# Mutations of a nanobody against Dolosicoccus paucivorans acylphosphatase

The site on acylphosphatase from Dolosicoccus paucivorans posed a mixed chemical problem. A helix and the neighboring strands placed aromatic and aliphatic side chains among acids, bases and amides, so a binder had to cover nonpolar surface without stranding polar groups away from water. All structures and binding effects described here were computed from modelled interfaces, and none was measured.

Target sequence: MEDKGGRKLTTYHVIFKGHVQGVGFRAHVKSCCDLFNVPGTVRNKTNLDVEAYFQTNGKTFQALIDRIQRTAHRFVKINAIDWEIVNDETNYTTFKIIH

Starting nanobody (VHH) sequence: QVQLVESGGGLVQAGGSLRLSCAASGRTSSIFNIGWFRQAQGKEREFVATINYVIRETYYTNSVKGRFTISRDDATNTVYLQMNSLKPEDTAIYYCAAKVRLGGLDYSPPSDYGYWGQGTQVTVSS

Here is the predicted structure of the unmutated complex.
């Protein structure tokens, strides 16, 4: 699957760790994704992490993660970002907060 | 936490070659870049090379370009620095470092790297 520029689309599975729940972080992630036109999902996990899937190319993924980190609300504390590429055939069309 | 262990340093004559290894363990899924830095006696630690894990691009300081090659083995979580055509000016302690926060795609200052190995001495005799 390719974006409008012909670049390969990849699904990135990301776990945000730290003080990331109850501080508006999921809405912040969605706002950044909407700005970058990156579809996918974000949700709170029971272990207090935030889990996201971003479907985009590698350069956009890096810019997105950088923006999320640098523009996060002052009460958000991101202690670690774990990421991996997953084989996900879902065709995401928008970015959604899910439960 | 990320732990990094360098190996492969030693004494070599000018014009020779060495291969340094940087074995990563722990939370390696958080790594965005592995870089090599070096510090000669009496000098500041300087950037040598980096490999970006997301787009697999490599970047080198000008003085090593064409002589050094950074590469990655995903199966073993090991990054290599192949150093060819070594010069006495390459003498230094070589450190590998891991960047676990994203910034630019190329060189970042040492302060952007959150985890460092212990270093391995490379000595190039004339």
């Amino acid at each position: 699957m390719e974006d409008k520029g012909g670049r390969k689309l990849t699904t990135y599975h990301v776990i945000f760790k730290g003080h990331v729940q109850g501080v508006g972080f999921r809405a912040h992630v969605k706002s950044c994704c909407d700005l970058f036109n990156v579809p996918g999902t974000v949700r709170n996990k029971t272990n207090l992490d935030v889990e996201a899937y971003f479907q985009t190319n590698g350069k956009t993924f890096q810019a997105l993660i950088d923006r999320i980190q640098r523009t996060a609300h002052r009460f958000v504390k991101i202690n670690a970002i774990d990421w991996e590429i997953v084989n996900d055939e879902t065709n995401y069309t928008t970015f959604k907060i899910i439960h | 936490q990320v732990q990094l262990v360098e190996s492969g340093g030693g004494l070599v004559q000018a014009g020779g070659s060495l291969r340094l290894s940087c074995a990563a363990s722990g939370r390696t899924s958080s790594i965005f870049n592995i870089g090599w830095f070096r510090q000669a006696q009496g000098k500041e630690r300087e950037f040598v090379a980096t490999i970006n894990y997301v787009i697999r691009e490599t970047y080198y300081t000008n003085s090593v370009k064409g002589r050094f090659t950074i590469s990655r083995d995903d199966a073993t979580n090991t990054v290599y620095l192949q150093m060819n055509s070594l010069k006495p000016e390459d003498t230094a302690i070589y450190y590998c470092a891991a960047k676990v926060r994203l910034g630019g795609l190329d060189y970042s200052p040492p302060s952007d790297y959150g985890y460092w190995g212990q270093g391995t001495q490379v000595t190039v005799s004339s």

Residues were numbered sequentially along each chain, without an antibody numbering scheme. In the starting model, the binder's CDR1 loop lay along the target strand carrying I81, D82 and W83. CDR2 reached from target W83 to the helix at G58–Q62, and CDR3 met that helix around Q62, I65 and Q69. Each design was compared with the parent sequence, meaning the best one found up to that point.

1. The CDR2 mutation V54N greatly reduced predicted binding. Binder V54 had nestled among target Y12, G58, F61, Q62 and W83, whereas the asparagine design could not be placed reliably on the target. An amide is costly to remove from water and probably suited this largely aromatic pocket poorly. The starting sequence remained the parent.

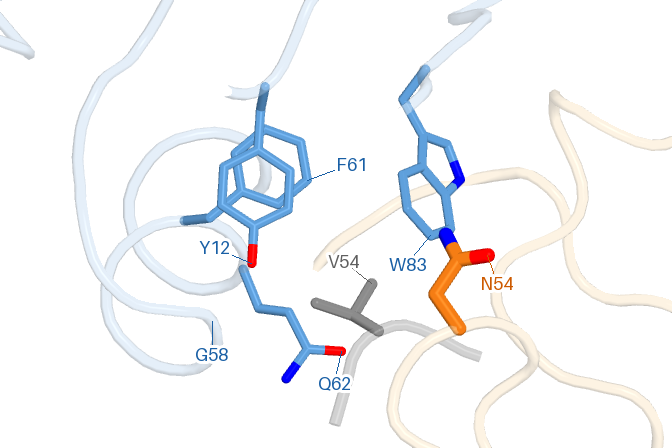
V54N near target Y12, F61 and W83, with the variant laid onto the earlier pose; in the close-ups, old side chains are gray, new ones orange and target residues blue. Here and below, any dashes link polar atoms that lie close in one sampled model; the text goes by what most predictions agree on, which may be fewer bonds.

2. With S29R in CDR1 and G103I in CDR3, the design came out ahead in the prediction. Binder R29 kept the serine's backbone-to-backbone hydrogen bond with target W83, and its long, positive side chain also lay against D82 and formed a salt bridge with E84. Binder I103 only grazed target D66 and Q69, where glycine had grazed D66. Charge pairing along the acidic strand was a plausible explanation, although neither mutation was tested alone. Both entered the parent sequence.

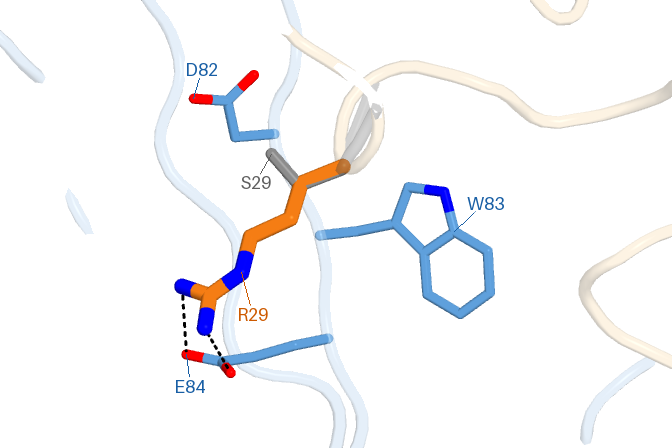
S29R beside target D82, W83 and E84.

3. Combining R29S and F32L, both in CDR1, sharply reduced predicted binding, and no dependable pose emerged. The reversion removed the arginine that paired with target E84, while leucine replaced an aromatic ring that had rested against target I81 and W83. Because the starting design had docked with serine at position 29, suspicion fell on the lost ring, but the effects were not separated. Neither mutation was kept.

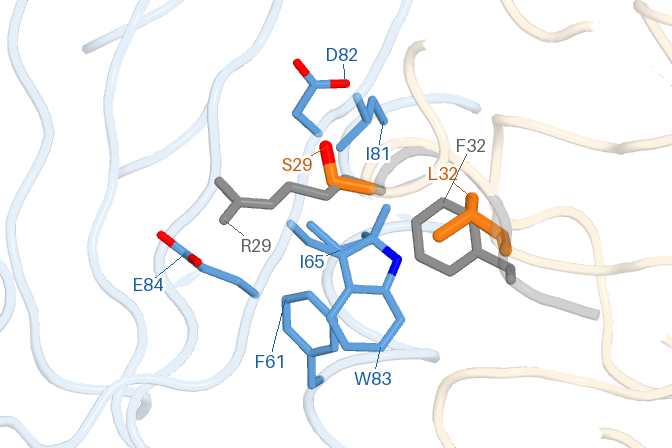
R29S and F32L with target I81, D82, W83 and E84.

4. The CDR3 pair R101P and I103R came out behind in the prediction and was discarded. Proline gave up binder R101's hydrogen bond to the target I78 backbone, instead contacting I65 and I81 and forming a backbone hydrogen bond with Q69. Binder R103 found no lasting partner. Binder R29 gained packing against target E84, but binder F32 lost target I81 and binder L102 lost target Q62. The rigid proline may have reshaped the loop at its neighbors' expense.

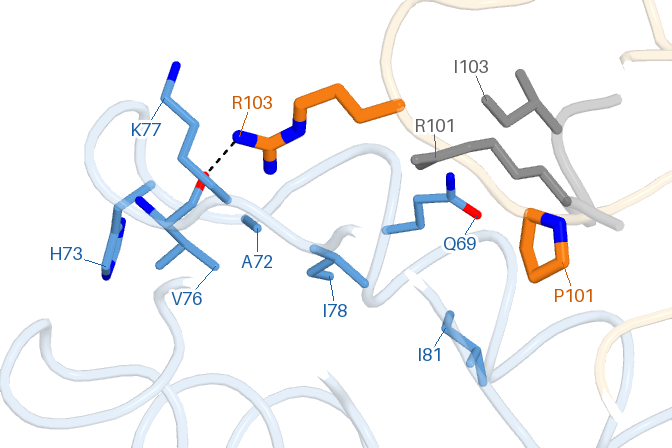
R101P and I103R near target Q69, I78 and I81.

5. N52S and I55Y, both in CDR2, lowered predicted binding by a wide margin. Binder N52 had hydrogen-bonded to target Q62, which the shorter serine hardly reached. Tyrosine at position 55 covered the same target residues as isoleucine: G58, K59 and Q62. The lost hydrogen bond was the visible cost, though a bulky ring against the helix could also have contributed. The parent sequence was retained.

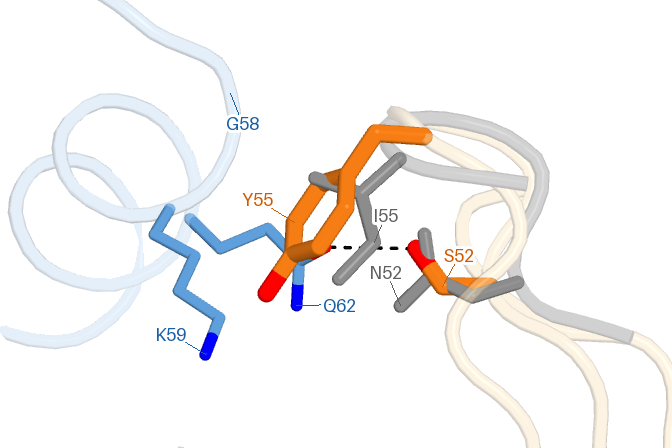
N52S and I55Y against target G58, K59 and Q62.

6. Predicted binding was reduced by S30I in CDR1 together with R101V in CDR3. Binder I30 pressed against target D82, where serine had only brushed I81 and D82, and so placed hydrocarbon beside an acid. Valine lost the arginine's hydrogen bond to the target I78 backbone and merely skimmed Q69. A new salt bridge between binder E57 and target K59 apparently did not compensate, and the pair was dropped.

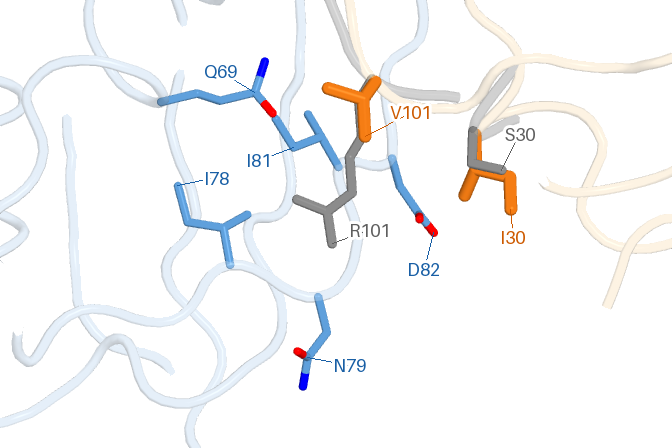
S30I and R101V with target Q69, I78, I81 and D82.

7. The single CDR1 mutation I31W put the design far behind in the prediction. Binder I31 had contributed a backbone hydrogen bond to target W83, and with tryptophan the complex had no reliable arrangement. Since that bond did not involve the side chain, the large indole may have acted indirectly by disturbing the loop's shape. I31 was retained.

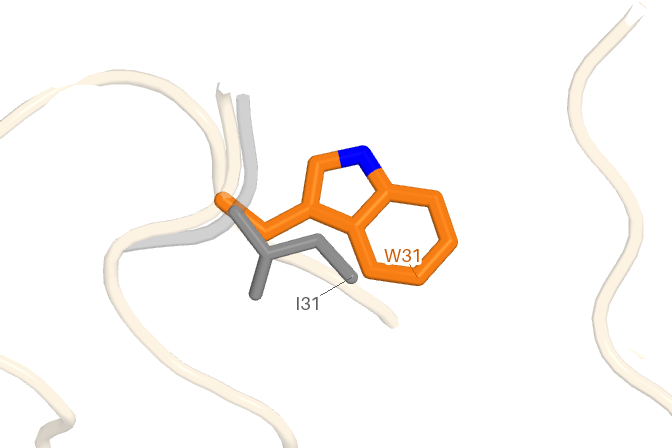
I31W, with no target residue close enough to be drawn.

8. N33A in CDR1 and R56E in CDR2 together improved predicted binding. Neither position made a persistent contact with the target before or after mutation, so the contacts did not explain the gain. Effects on loop conformation or on the binder's net charge were possible but untested. Both mutations joined R29 and I103 in the parent sequence.

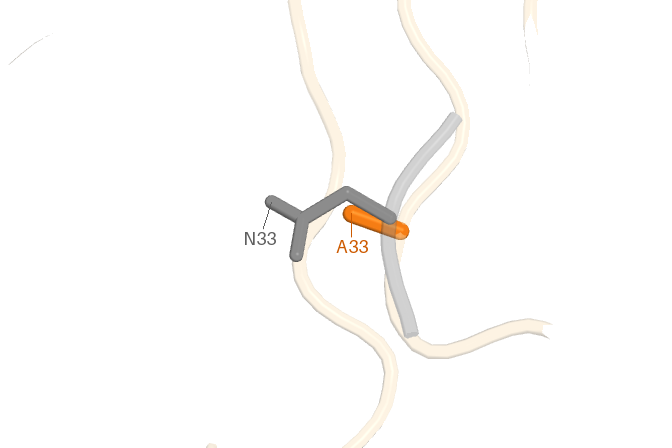
N33A, with no target residue near enough to be drawn.

9. Predicted binding was essentially unchanged by I103T in CDR3. Isoleucine had lightly touched target D66, Q69 and R70, while the smaller, more polar threonine brushed only D66. Binder V54 and L105 also lost their packing against target Q62, without evident cost. Position 103 thus appeared peripheral in this background, and the parent sequence kept isoleucine.

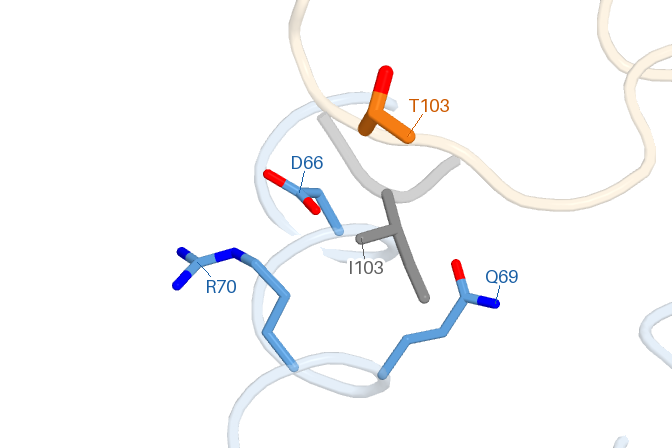
I103T near target D66, Q69 and R70.

10. The CDR2 mutations Y53I and I55F left the design far behind its parent in the prediction, with no trustworthy pose. Binder Y53 had leaned on target W83, and binder I55 on target G58, K59 and Q62. The pair removed a ring from beside the tryptophan and added one against the helix. Either change could have spoiled the fit, and neither was carried forward.

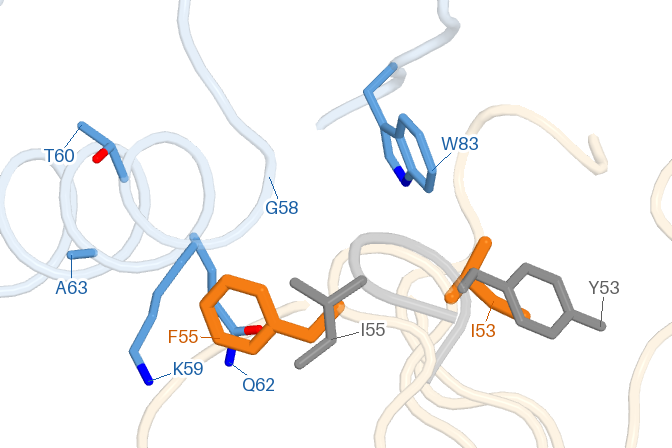
Y53I and I55F with target G58, K59, Q62 and W83.

11. F32K in CDR1 with L102N in CDR3 left predicted binding about level. Lysine made no sustained contact in place of the ring that had covered target I81 and W83. Binder position 102 left target Q62 and I65, and the asparagine instead lay against W83, hydrogen-bonding to its backbone through both main chain and side chain. The binder had adopted a different pose, so the result did not show that either mutation was harmless in the original one. The parent sequence stood.

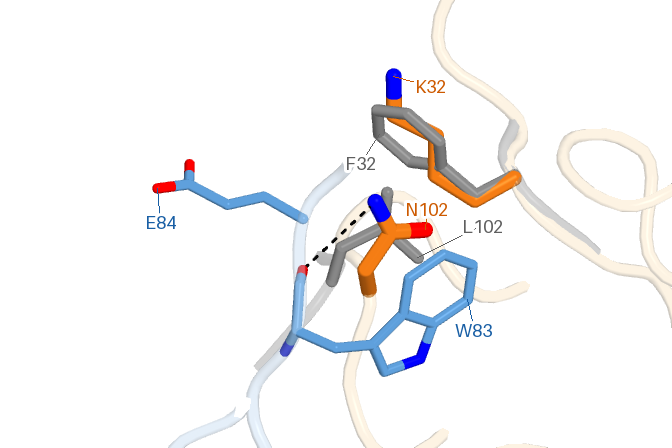
F32K and L102N near target W83 and E84, with the old binder laid onto the new pose.

12. V54N, now made in the CDR2 of the updated parent sequence, reduced predicted binding, though less severely than in design 1. Valine had contacted target G58, F61, Q62 and W83. Asparagine sat against Y12 and W83 and hydrogen-bonded to Y12 and the G58 backbone, but no longer packed against F61 or Q62. These polar bonds apparently did not repay the loss of a nonpolar fit, and V54 was kept.

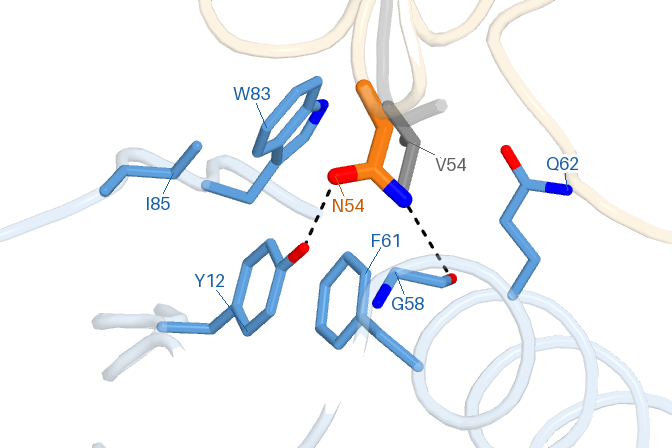
V54N among target Y12, G58, F61, Q62 and W83.

13. A large drop in predicted binding followed F32I in CDR1 and V54Q in CDR2, and the binder's placement became uncertain. Both original side chains had touched target W83, with F32 also reaching I81 and V54 reaching the helix. Glutamine again put an amide in the pocket, consistent with the V54N results, but its effect could not be separated from the loss of the ring. Both mutations were rejected.

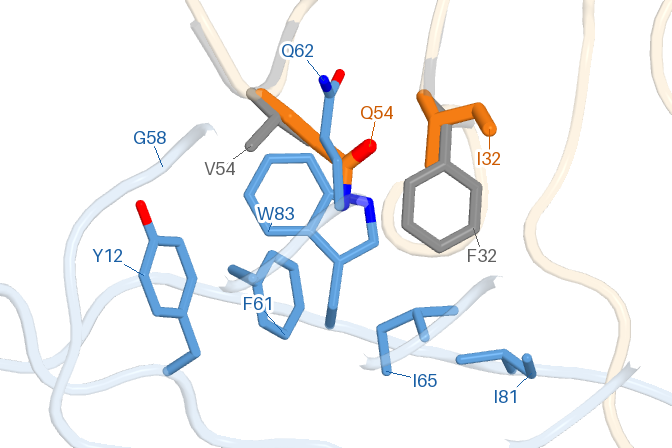
F32I and V54Q near target F61, I81 and W83, with the variant laid onto the earlier pose.

14. The design carrying F32K in CDR1 and Y53N in CDR2 came out far behind in the prediction. Both rings that had met target W83 were gone: binder K32 hydrogen-bonded to target Q62, and binder N53 only skirted target I85. The pose shifted, giving binder R29, S30 and V100 new hydrogen bonds to the target strand at I85 or W83, while binder R27 lost target K17 and D82. These bonds seemed a poor substitute for aromatic packing and a salt bridge. The pair was not kept.

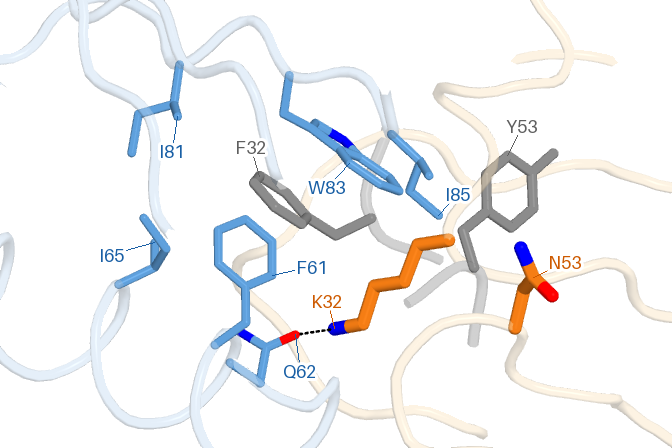
F32K and Y53N with target Q62, I81, W83 and I85.

15. S30Y in CDR1 combined with I55G in CDR2 strongly reduced predicted binding. Tyrosine lay against target A80 and D82, but glycine gave up the isoleucine's coverage of G58 and K59 and scarcely reached Q62. Binder R29 gained a salt bridge to target D82 and binder F32 reached target I65, while binder R27 lost its packing against target K17. Uncovering the helix was a plausible cost, though crowding by tyrosine was not excluded. The parent sequence was retained.

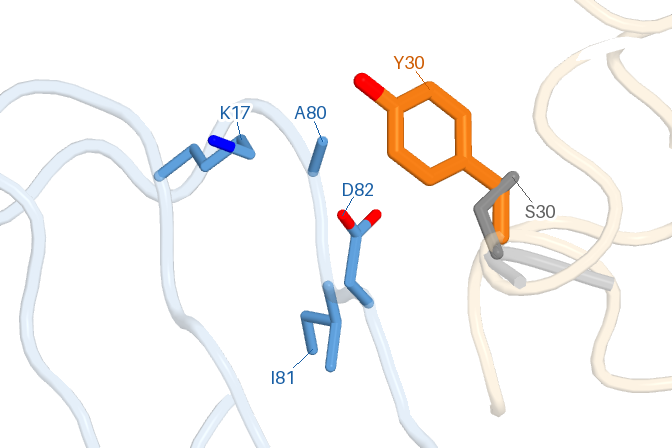
S30Y near target K17, A80, I81 and D82.

16. The CDR3 mutation Y107F improved predicted binding. Tyrosine had made no regular contact with the target, and phenylalanine, which lacks the hydroxyl, touched target Q62 only lightly. Binder I103 also settled against target R70. The less polar ring may have helped seat CDR3 along the helix, although these small contact changes explained the gain only in part. F107 entered the parent sequence.

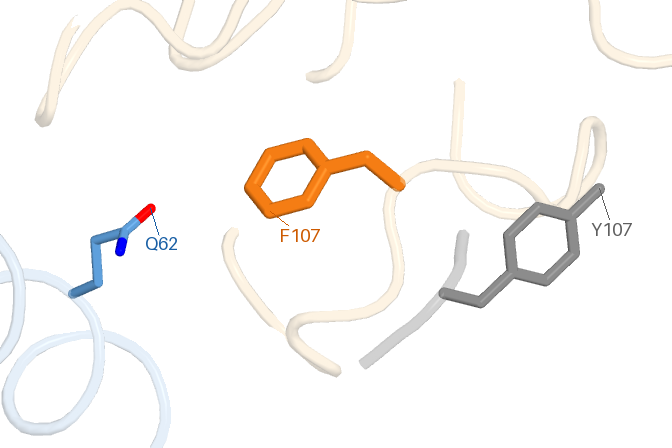
Y107F near target Q62, with the old binder laid onto the new pose.

17. With R27K in CDR1, the design fell behind in the prediction. Binder R27 had formed a salt bridge with target D82 and lain against target K17 despite their like charges, whereas lysine held neither contact. Positive charge alone therefore seemed insufficient, and arginine's longer reach and flat guanidinium group probably fitted better. R27 was kept.

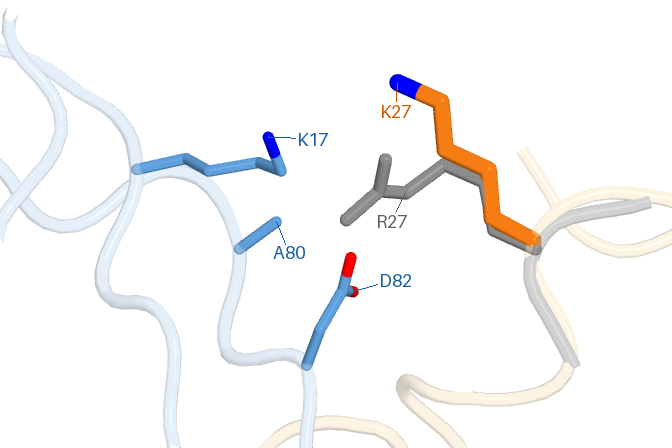
R27K near target K17, A80 and D82.

18. Predicted binding fell steeply with I31G in CDR1 and V54A in CDR2, and no convincing pose was obtained. Glycine may have loosened the backbone that hydrogen-bonded to target W83. Alanine, although nonpolar, offered less bulk to fill the space among target G58, F61, Q62 and W83. Their separate contributions were unknown, and both were discarded.

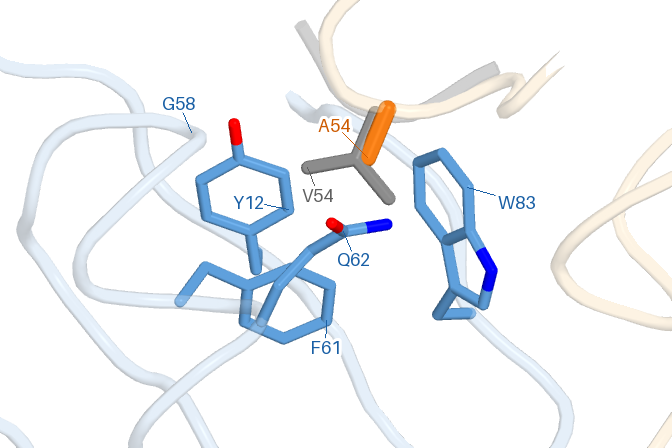
V54A among target Y12, G58, F61, Q62 and W83.

19. L102D in CDR3 greatly reduced predicted binding. Leucine had rested against target Q62 and I65, with a backbone hydrogen bond to Q69, and aspartate maintained none of these. Binder R101 gained contact with target N79, but binder I55, I103 and G104 lost their respective contacts with target Q62, R70 and D66. A carboxylate beside nonpolar I65 and acidic D66 probably pushed the loop off the helix. L102 was retained.

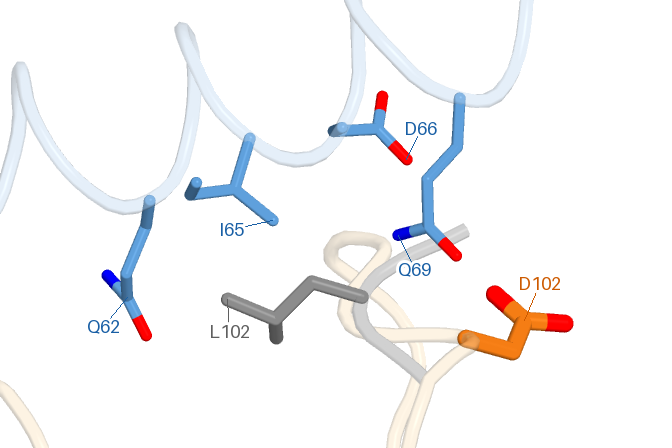
L102D beside target Q62, I65, D66 and Q69.

Design 16 was the best overall, carrying S29R, N33A, R56E, G103I and Y107F. It came out far ahead of the starting sequence in the prediction, and its interface was modelled with confidence.

Final sequence: QVQLVESGGGLVQAGGSLRLSCAASGRTRSIFAIGWFRQAQGKEREFVATINYVIEETYYTNSVKGRFTISRDDATNTVYLQMNSLKPEDTAIYYCAAKVRLIGLDFSPPSDYGYWGQGTQVTVSS

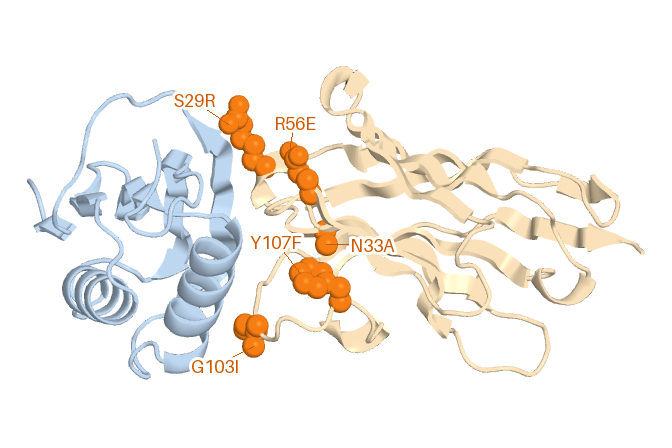
The whole final complex, with the target in pale blue, the binder in pale orange and side chains that differ from the start as orange spheres.

Overall, the predictions favored a nonpolar core around target W83 and the adjacent helix, with polar contacts at its rim. The single mutations supported valine at binder position 54, leucine at 102 against target I65, isoleucine at 31, and arginine at 27 for target D82. Evidence from paired mutations also favored the rings of binder F32 and Y53 beside target W83, I55 against the helix, and the hydrogen bonds from binder N52 and R101 to target Q62 and the I78 backbone. Binder R29, pairing with target E84, suited the acidic strand.

At the periphery, the predictions preferred phenylalanine to tyrosine at binder position 107, accepted isoleucine or threonine at 103, and favored A33 with E56 for reasons the contacts did not reveal. They argued against an amide at 54, an acid at 102, tryptophan at 31 and lysine at 27, and, less directly, against a ring or glycine at 55. Designs that traded core packing for new hydrogen bonds at best matched their parent in predicted binding.